Designing a minibinder against the addiction module toxin RelE

Target, RelE from Verrucomicrobiota: MRLTPAPDRHNLCRVRVIKEKFLREAAPAKSKAGKWLLTWIAVVKNADWRSIRDVRATYPSADPVKVASGRMVTIFNVCGNDFRLITAIHYDKQRLYTLRFMTHADYSKNDWKKEL

Starting binder: DYEFFKKLMSEPGSVRYYIGAILFLINIIREAAEEGNRELVREQLNPLLTTIEFLIEAIEEEEQ

A model of the two together, with the target as the first chain:
């Protein structure tokens, strides 16, 4: 019987970004926000995030927030403080879902928190 | 390492963000090369080139 080798962290532990098309539609690729987000996608796809601590090691301003459904979401600052990207991260499955993208002003209204 | 990248990517401004992201991707490439993982190295080259283009554009935008 052959022992199964441990998974290679580089090949099996990288985060998968779900609904990537949502971001392309929310911010045109040639815009400042779109360019920032394309770079964010490249970084995230190479990350091994097992908890909010790992997320904050890469993006120190990432903010975990509990929403009305009782779920936890993770908020990223986009283009400094211009926009907020709201995600759900399933650490055990290495999947990140893009949920909302909005200006800081709209984010501060907290309507998204009631809707999620 | 994560501590260096955290400092660059936490700073305001698009230029510093792109520099931090470039350094992050280069570190992934270095680790992959040390392990002989040529496929992972190749996978990072286009994202790296794209990020460099965005850095150049960010620098030019600041000069205006």
């Amino acid at each position: 019987m052959r022992l199964t080798p441990a998974p290679d962290r580089h090949n099996l532990c990288r985060v998968r970004v779900i609904k990537e098309k949502f971001l392309r539609e929310a911010a045109p690729a040639k815009s400042k926000a779109g360019k920032w987000l394309l770079t964010w996608i490249a970084v995230v796809k190479n990350a091994d995030w097992r908890s909010i601590r790992d997320v904050r090691a890469t993006y120190p301003s990432a903010d975990p927030v509990k929403v009305a459904s009782g779920r936890m979401v993770t908020i990223f600052n986009v283009c400094g403080n211009d926009f907020r990207l709201i995600t759900a991260i399933h650490y055990d499955k290495q999947r990140l879902y893009t949920l909302r993208f909005m200006t800081h002003a709209d984010y501060s209204k907290n309507d998204w928190k009631k809707e999620l | 390492d994560y501590e260096f990248f955290k400092k660059l990517m936490s700073e305001p401004g698009s230029v510093r963000y792109y520099i931090g992201a470039i350094l992050f991707l280069i570190n992934i490439i270095r680790e992959a090369a040390e392990e002989g993982n040529r496929e992972l190295v190749r996978e990072q080259l286009n994202p790296l080139l794209t990020t460099i283009e965005f850095l150049i554009e960010a620098i030019e935008e600041e000069e205006q």

All structures and outcomes here are computed predictions, untested by experiment.

1. Problem: What does the swap E43->R in the binder's third helix do? Solution: It is predicted to improve binding. E43 forms a salt bridge with target R14, whereas R43 has no steady partner, so the contacts do not explain the gain. This candidate becomes the current lead.

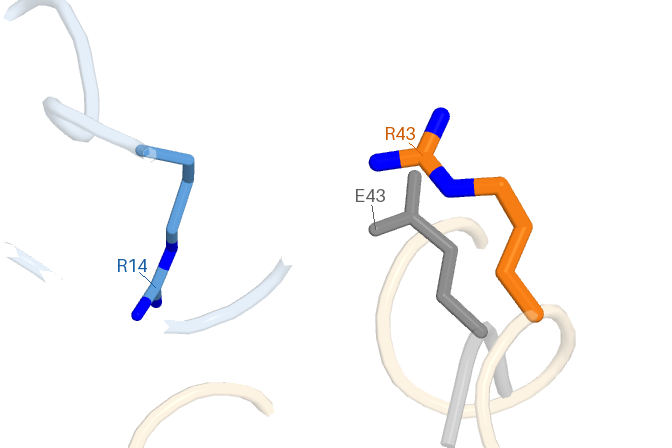
E43->R beside target R14, with the old side chain gray, the new one orange and target residues blue. Only one of the repeated predictions is pictured each time, with dashes for its possible hydrogen bonds; some don't hold up in repeat predictions, and the text doesn't count them.

2. Problem: How does F24->K in the binder's second helix fare? Solution: Predicted binding is far weaker. F24 rests against target V43, N46 and A47, and with lysine the binder cannot be placed reliably. A charge probably suits this largely nonpolar patch poorly. F24 stays.

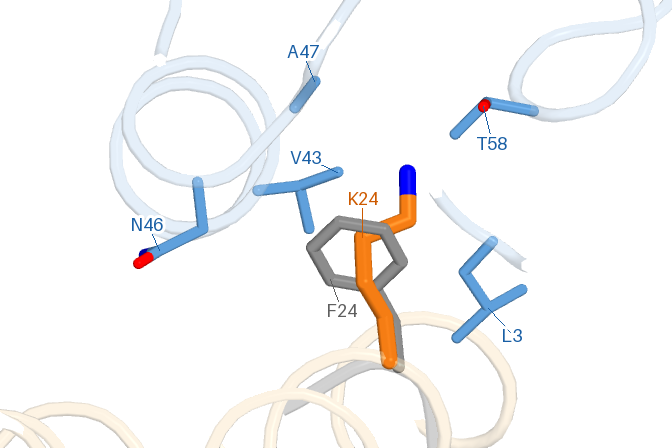
F24->K overlaid on the earlier pose, near target V43, N46, A47 and T58.

3. Problem: What follows from the binder swaps L25->F in helix 2 and E62->D in helix 3? Solution: A large predicted gain. L25 only grazes target A42 and N46, while the bigger F25 packs against A42 and V43. Binder F24 also reaches target T58 and binder E61 pairs with target K35, though binder I28 leaves N46. Neither residue at position 62 makes steady contact, so the ring is the likelier cause, but the swaps are not tested separately. Both enter the current lead.

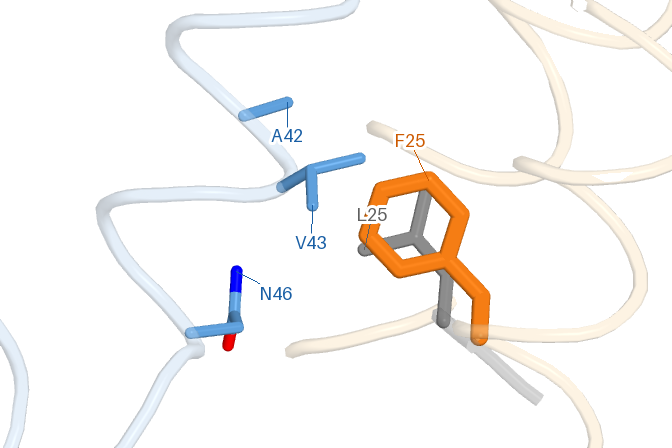
L25->F with target A42, V43 and N46.

4. Problem: What about Y17->A in binder helix 2 with Q44->F in helix 3? Solution: Predicted affinity is much lower. Y17 hydrogen-bonds to the target backbone at W36 and W40 and to Y59, while packing against W36, T39 and Y59. Alanine, lacking both ring and hydroxyl, just brushes target T58, Y59 and P60 in a different pose. F44 touches target N46 but loses glutamine's hydrogen bond to it. Neither swap is kept.

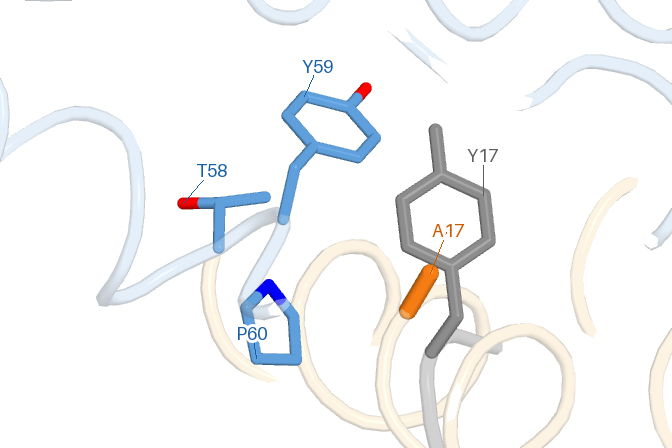
Y17->A near target T58, Y59 and P60, with the old binder overlaid on the new pose.

5. Problem: And if the binder's Y17->A comes with R43->K? Solution: The predicted loss is large. A17 retains only packing against target Y59, and the binder shifts. R43 sits near the like-charged target R14 in the current lead, while K43 has no stable contact. The missing tyrosine, shared with the previous candidate, is the probable cause. The current lead stands.

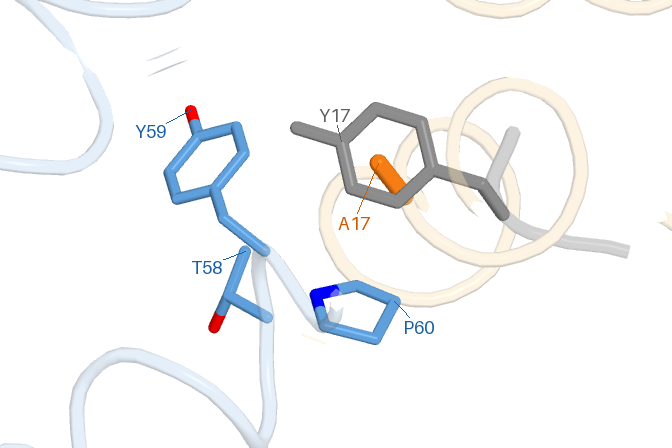
Y17->A in overlay, with target T58, Y59 and P60.

6. Problem: How does the binder respond to M9->V in helix 1 plus F24->L? Solution: The pair is predicted to impair binding severely. M9 lies against target Y59, and F24 against target V43, N46 and T58. Neither replacement holds these contacts, and the pose moves. Both are still hydrophobic, which suggests that reach and shape matter too. Both are discarded.

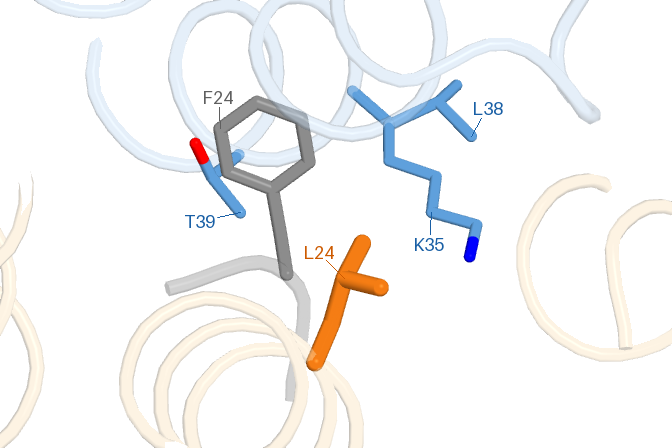
F24->L in overlay, with target K35, L38 and T39.

7. Problem: What happens with M9->E and, in binder helix 3, F54->W? Solution: Predicted binding is much weaker. E9 gives up methionine's contact with target Y59, while W54 still meets target K35 and L38. The binder shifts, and its K6 leaves target P60. Replacing a flexible nonpolar chain with an acid may account for much of the loss. Neither swap carries forward.

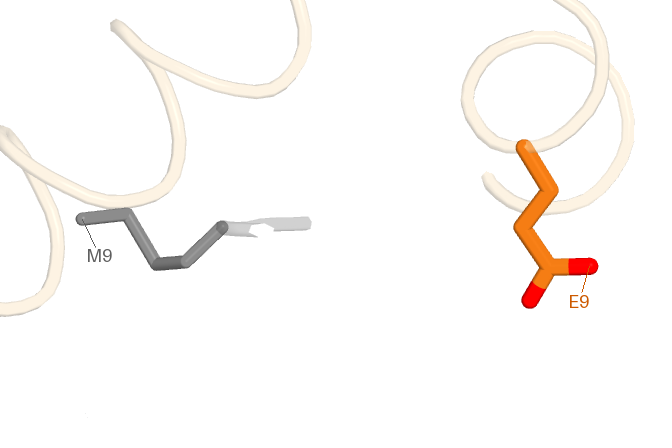
M9->E in overlay, with no target residue close enough to draw.

8. Problem: What do N27->K in binder helix 2 and E57->D in helix 3 bring? Solution: A large predicted loss. N27 has no regular target partner, but E57 forms a salt bridge with target K35. The shorter aspartate may not reach, although no dependable pose emerges and the added lysine could also matter. The pair is dropped.

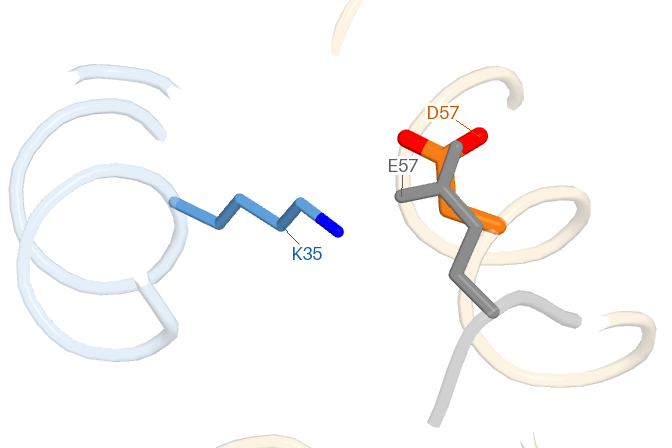
E57->D with target K35.

9. Problem: What does the binder swap E57->K do alone? Solution: Predicted affinity is far lower. The binder's placement becomes uncertain, plausibly because attraction to target K35 turns into repulsion between two lysines. E57 stays.

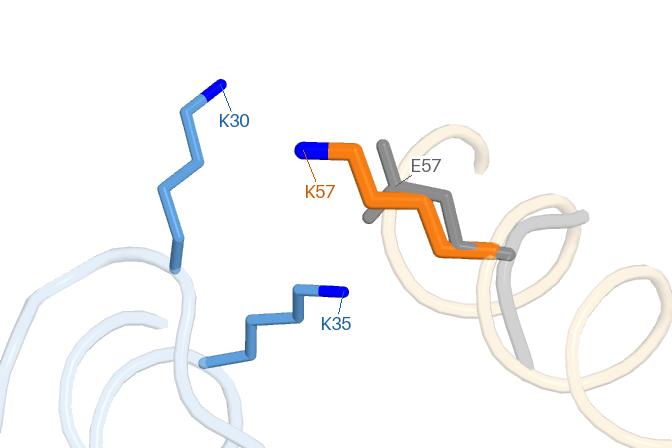
E57->K overlaid on the earlier pose, near target K30 and K35.

10. Problem: How do the binder swaps F25->Y and Q44->M compare with the current lead? Solution: They are predicted to impair binding greatly. No trustworthy pose results. Tyrosine would bring a polar hydroxyl toward the nonpolar target A42 and V43, and methionine lacks the amide that bonds to target N46. Either could be responsible, and neither is kept.

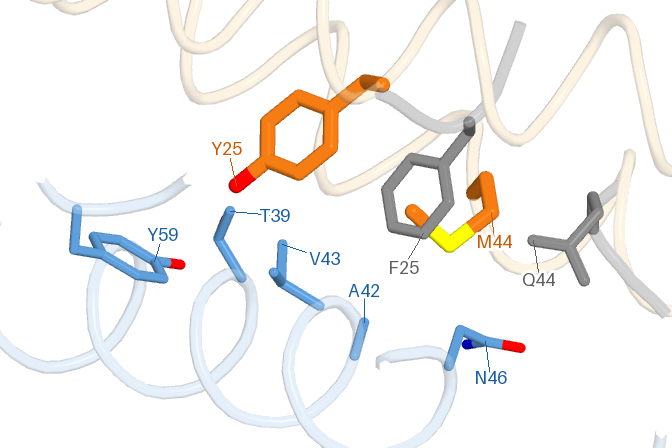
F25->Y and Q44->M with target T39, A42, V43, N46 and Y59.

11. Problem: What is the effect of P47->E in binder helix 3? Solution: Predicted binding weakens sharply. P47 only skims target A42, yet the candidate has no well-defined placement. So light a contact explains little, though a larger, charged side chain may fit badly there. Proline remains.

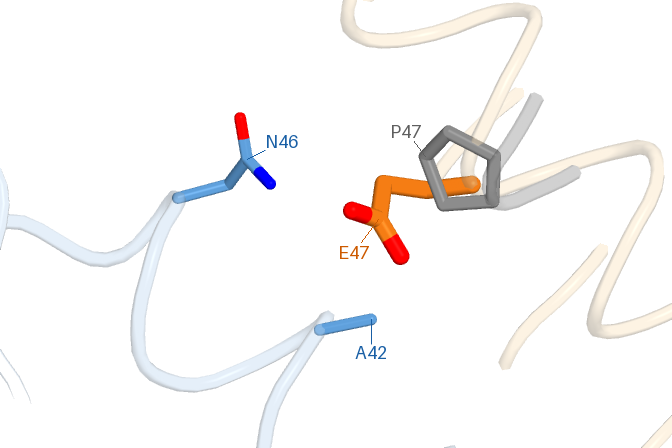
P47->E overlaid on the earlier pose, near target A42 and N46.

12. Problem: Where does L23->F in binder helix 2 leave the design? Solution: Predicted affinity is essentially unchanged. Neither side chain engages the target steadily, so the ring apparently has nothing to add. Binder I28 regains contact with target N46, but the current lead keeps L23.

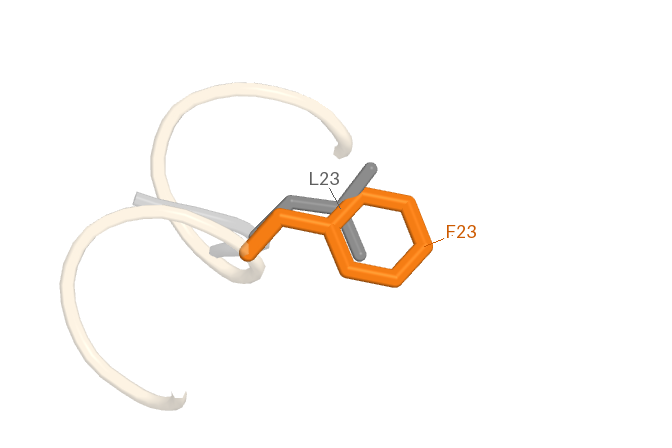
L23->F, with no target residue close enough to draw.

13. Problem: What if binder helix 3 takes both L40->F and F54->W? Solution: Predicted binding is weaker. Position 40 still packs against target H10, and position 54 against target K35 and L38. However, K35 loses its contact with binder Y18 and its salt bridge with binder E61. The extra bulk may disturb this area more than new contacts at target P60 and N46 can offset. Both swaps are set aside.

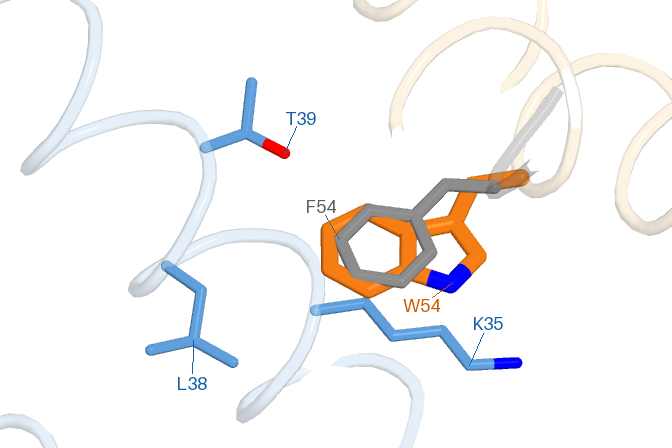
F54->W with target K35, L38 and T39.

14. Problem: What comes of F5->E in binder helix 1 together with R43->E? Solution: A large predicted loss. F5 leans on target T58, a contact that E5 lacks. The binder adopts another pose, with E43 grazing target N77 and G80. Since E43 already trails arginine in the first comparison, both swaps may contribute. The current lead is retained.

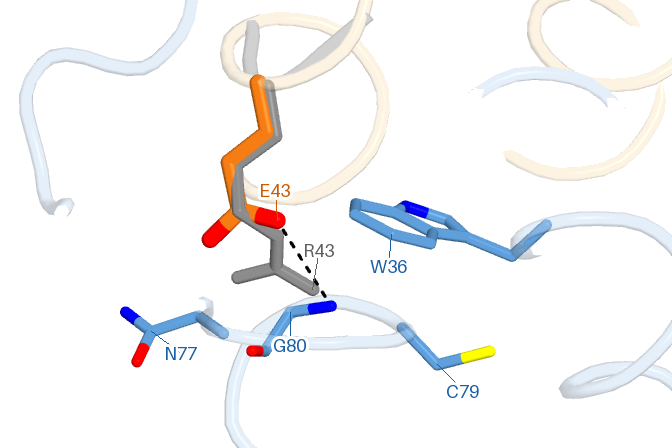
R43->E in overlay, with target W36, N77, C79 and G80.

15. Problem: How do Y2->F and S10->G in binder helix 1 turn out? Solution: Predicted affinity drops steeply. Y2 packs against target A57, and S10 lightly touches target P60 and S61. Both contacts fade as the pose shifts. The missing tyrosine hydroxyl or glycine's tendency to loosen helices could be the reason. Neither swap is adopted.

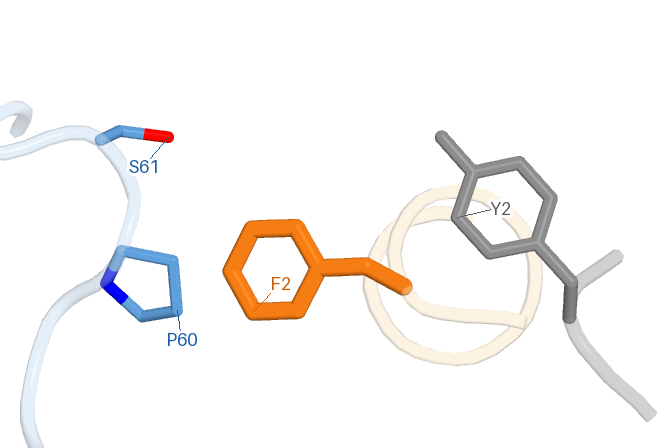
Y2->F in overlay, with target P60 and S61.

16. Problem: What results from F25->L with Q44->N in the binder? Solution: Predicted binding is far weaker. Leucine removes the ring that covers target A42 and V43, and asparagine may be too short to bond to target N46. No reliable pose is found, although earlier designs with L25 have one, hinting that N44 contributes. Both swaps are rejected.

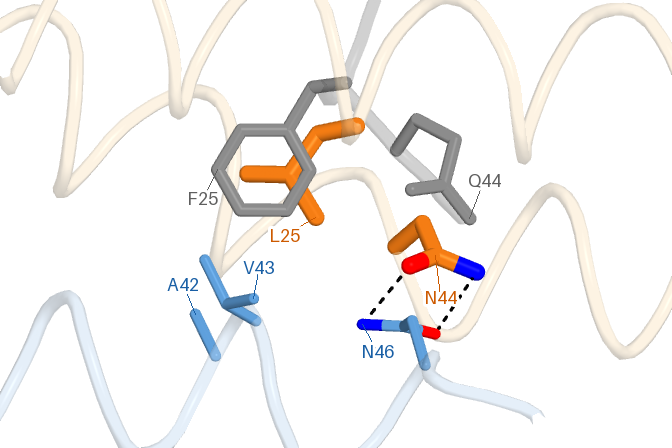
F25->L and Q44->N with target A42, V43 and N46.

17. Problem: What does the binder swap S10->K do? Solution: It brings a large predicted loss. Serine makes only glancing contact with target P60 and S61, and with lysine the pose is unresolved. A long, charged chain may be hard to accommodate beside this loop, though the contacts do not establish that. S10 stays.

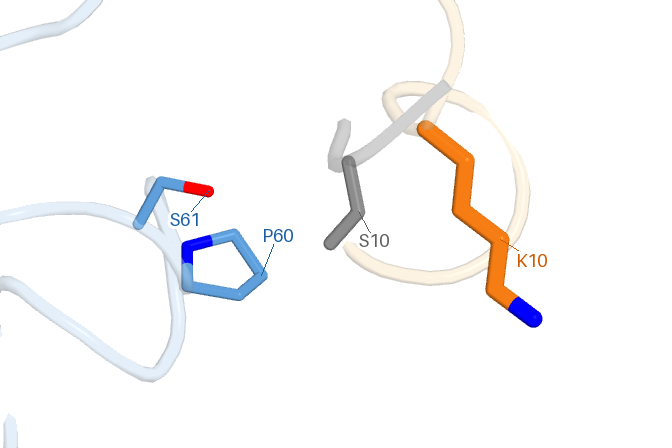
S10->K with target P60 and S61.

The best design is candidate 3, whose swaps E43->R, L25->F and E62->D give far stronger predicted binding than the start: DYEFFKKLMSEPGSVRYYIGAILFFINIIREAAEEGNRELVRRQLNPLLTTIEFLIEAIEEDEQ

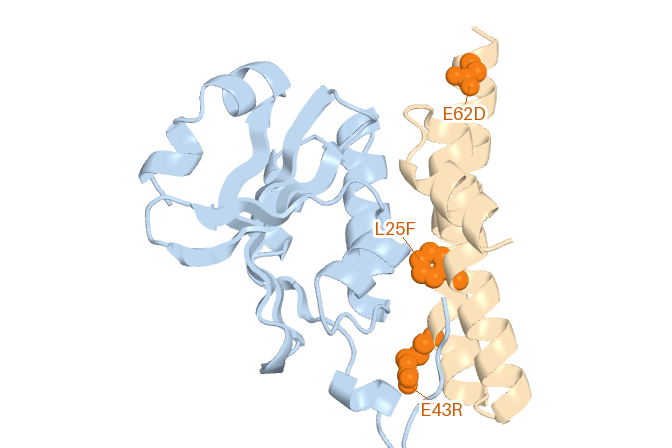
The final complex, with the target pale blue, the binder pale orange and the changed side chains as orange spheres.

Against this target, the predictions favor an aromatic face on binder helix 2. Y17 and Y18 combine packing with hydrogen bonds around target W36, while F24 and F25 cover the patch around target V43. On helix 3, they favor the amide of Q44 at target N46, F54 against target K35 and L38, and the long acids E57 and E61 paired with K35. Arginine is preferred to glutamate at binder position 43, for unclear reasons. Helix 1 lays Y2, F5, K6 and M9 along target A57 to P60.

Single swaps argue against lysine at binder positions 10, 24 and 57, and glutamate at 47. Paired swaps suggest, less directly, avoiding smaller side chains at 9, 17, 24, 25, 44 and 57, acids at 5 and 9, and extra bulk at 40 and 54.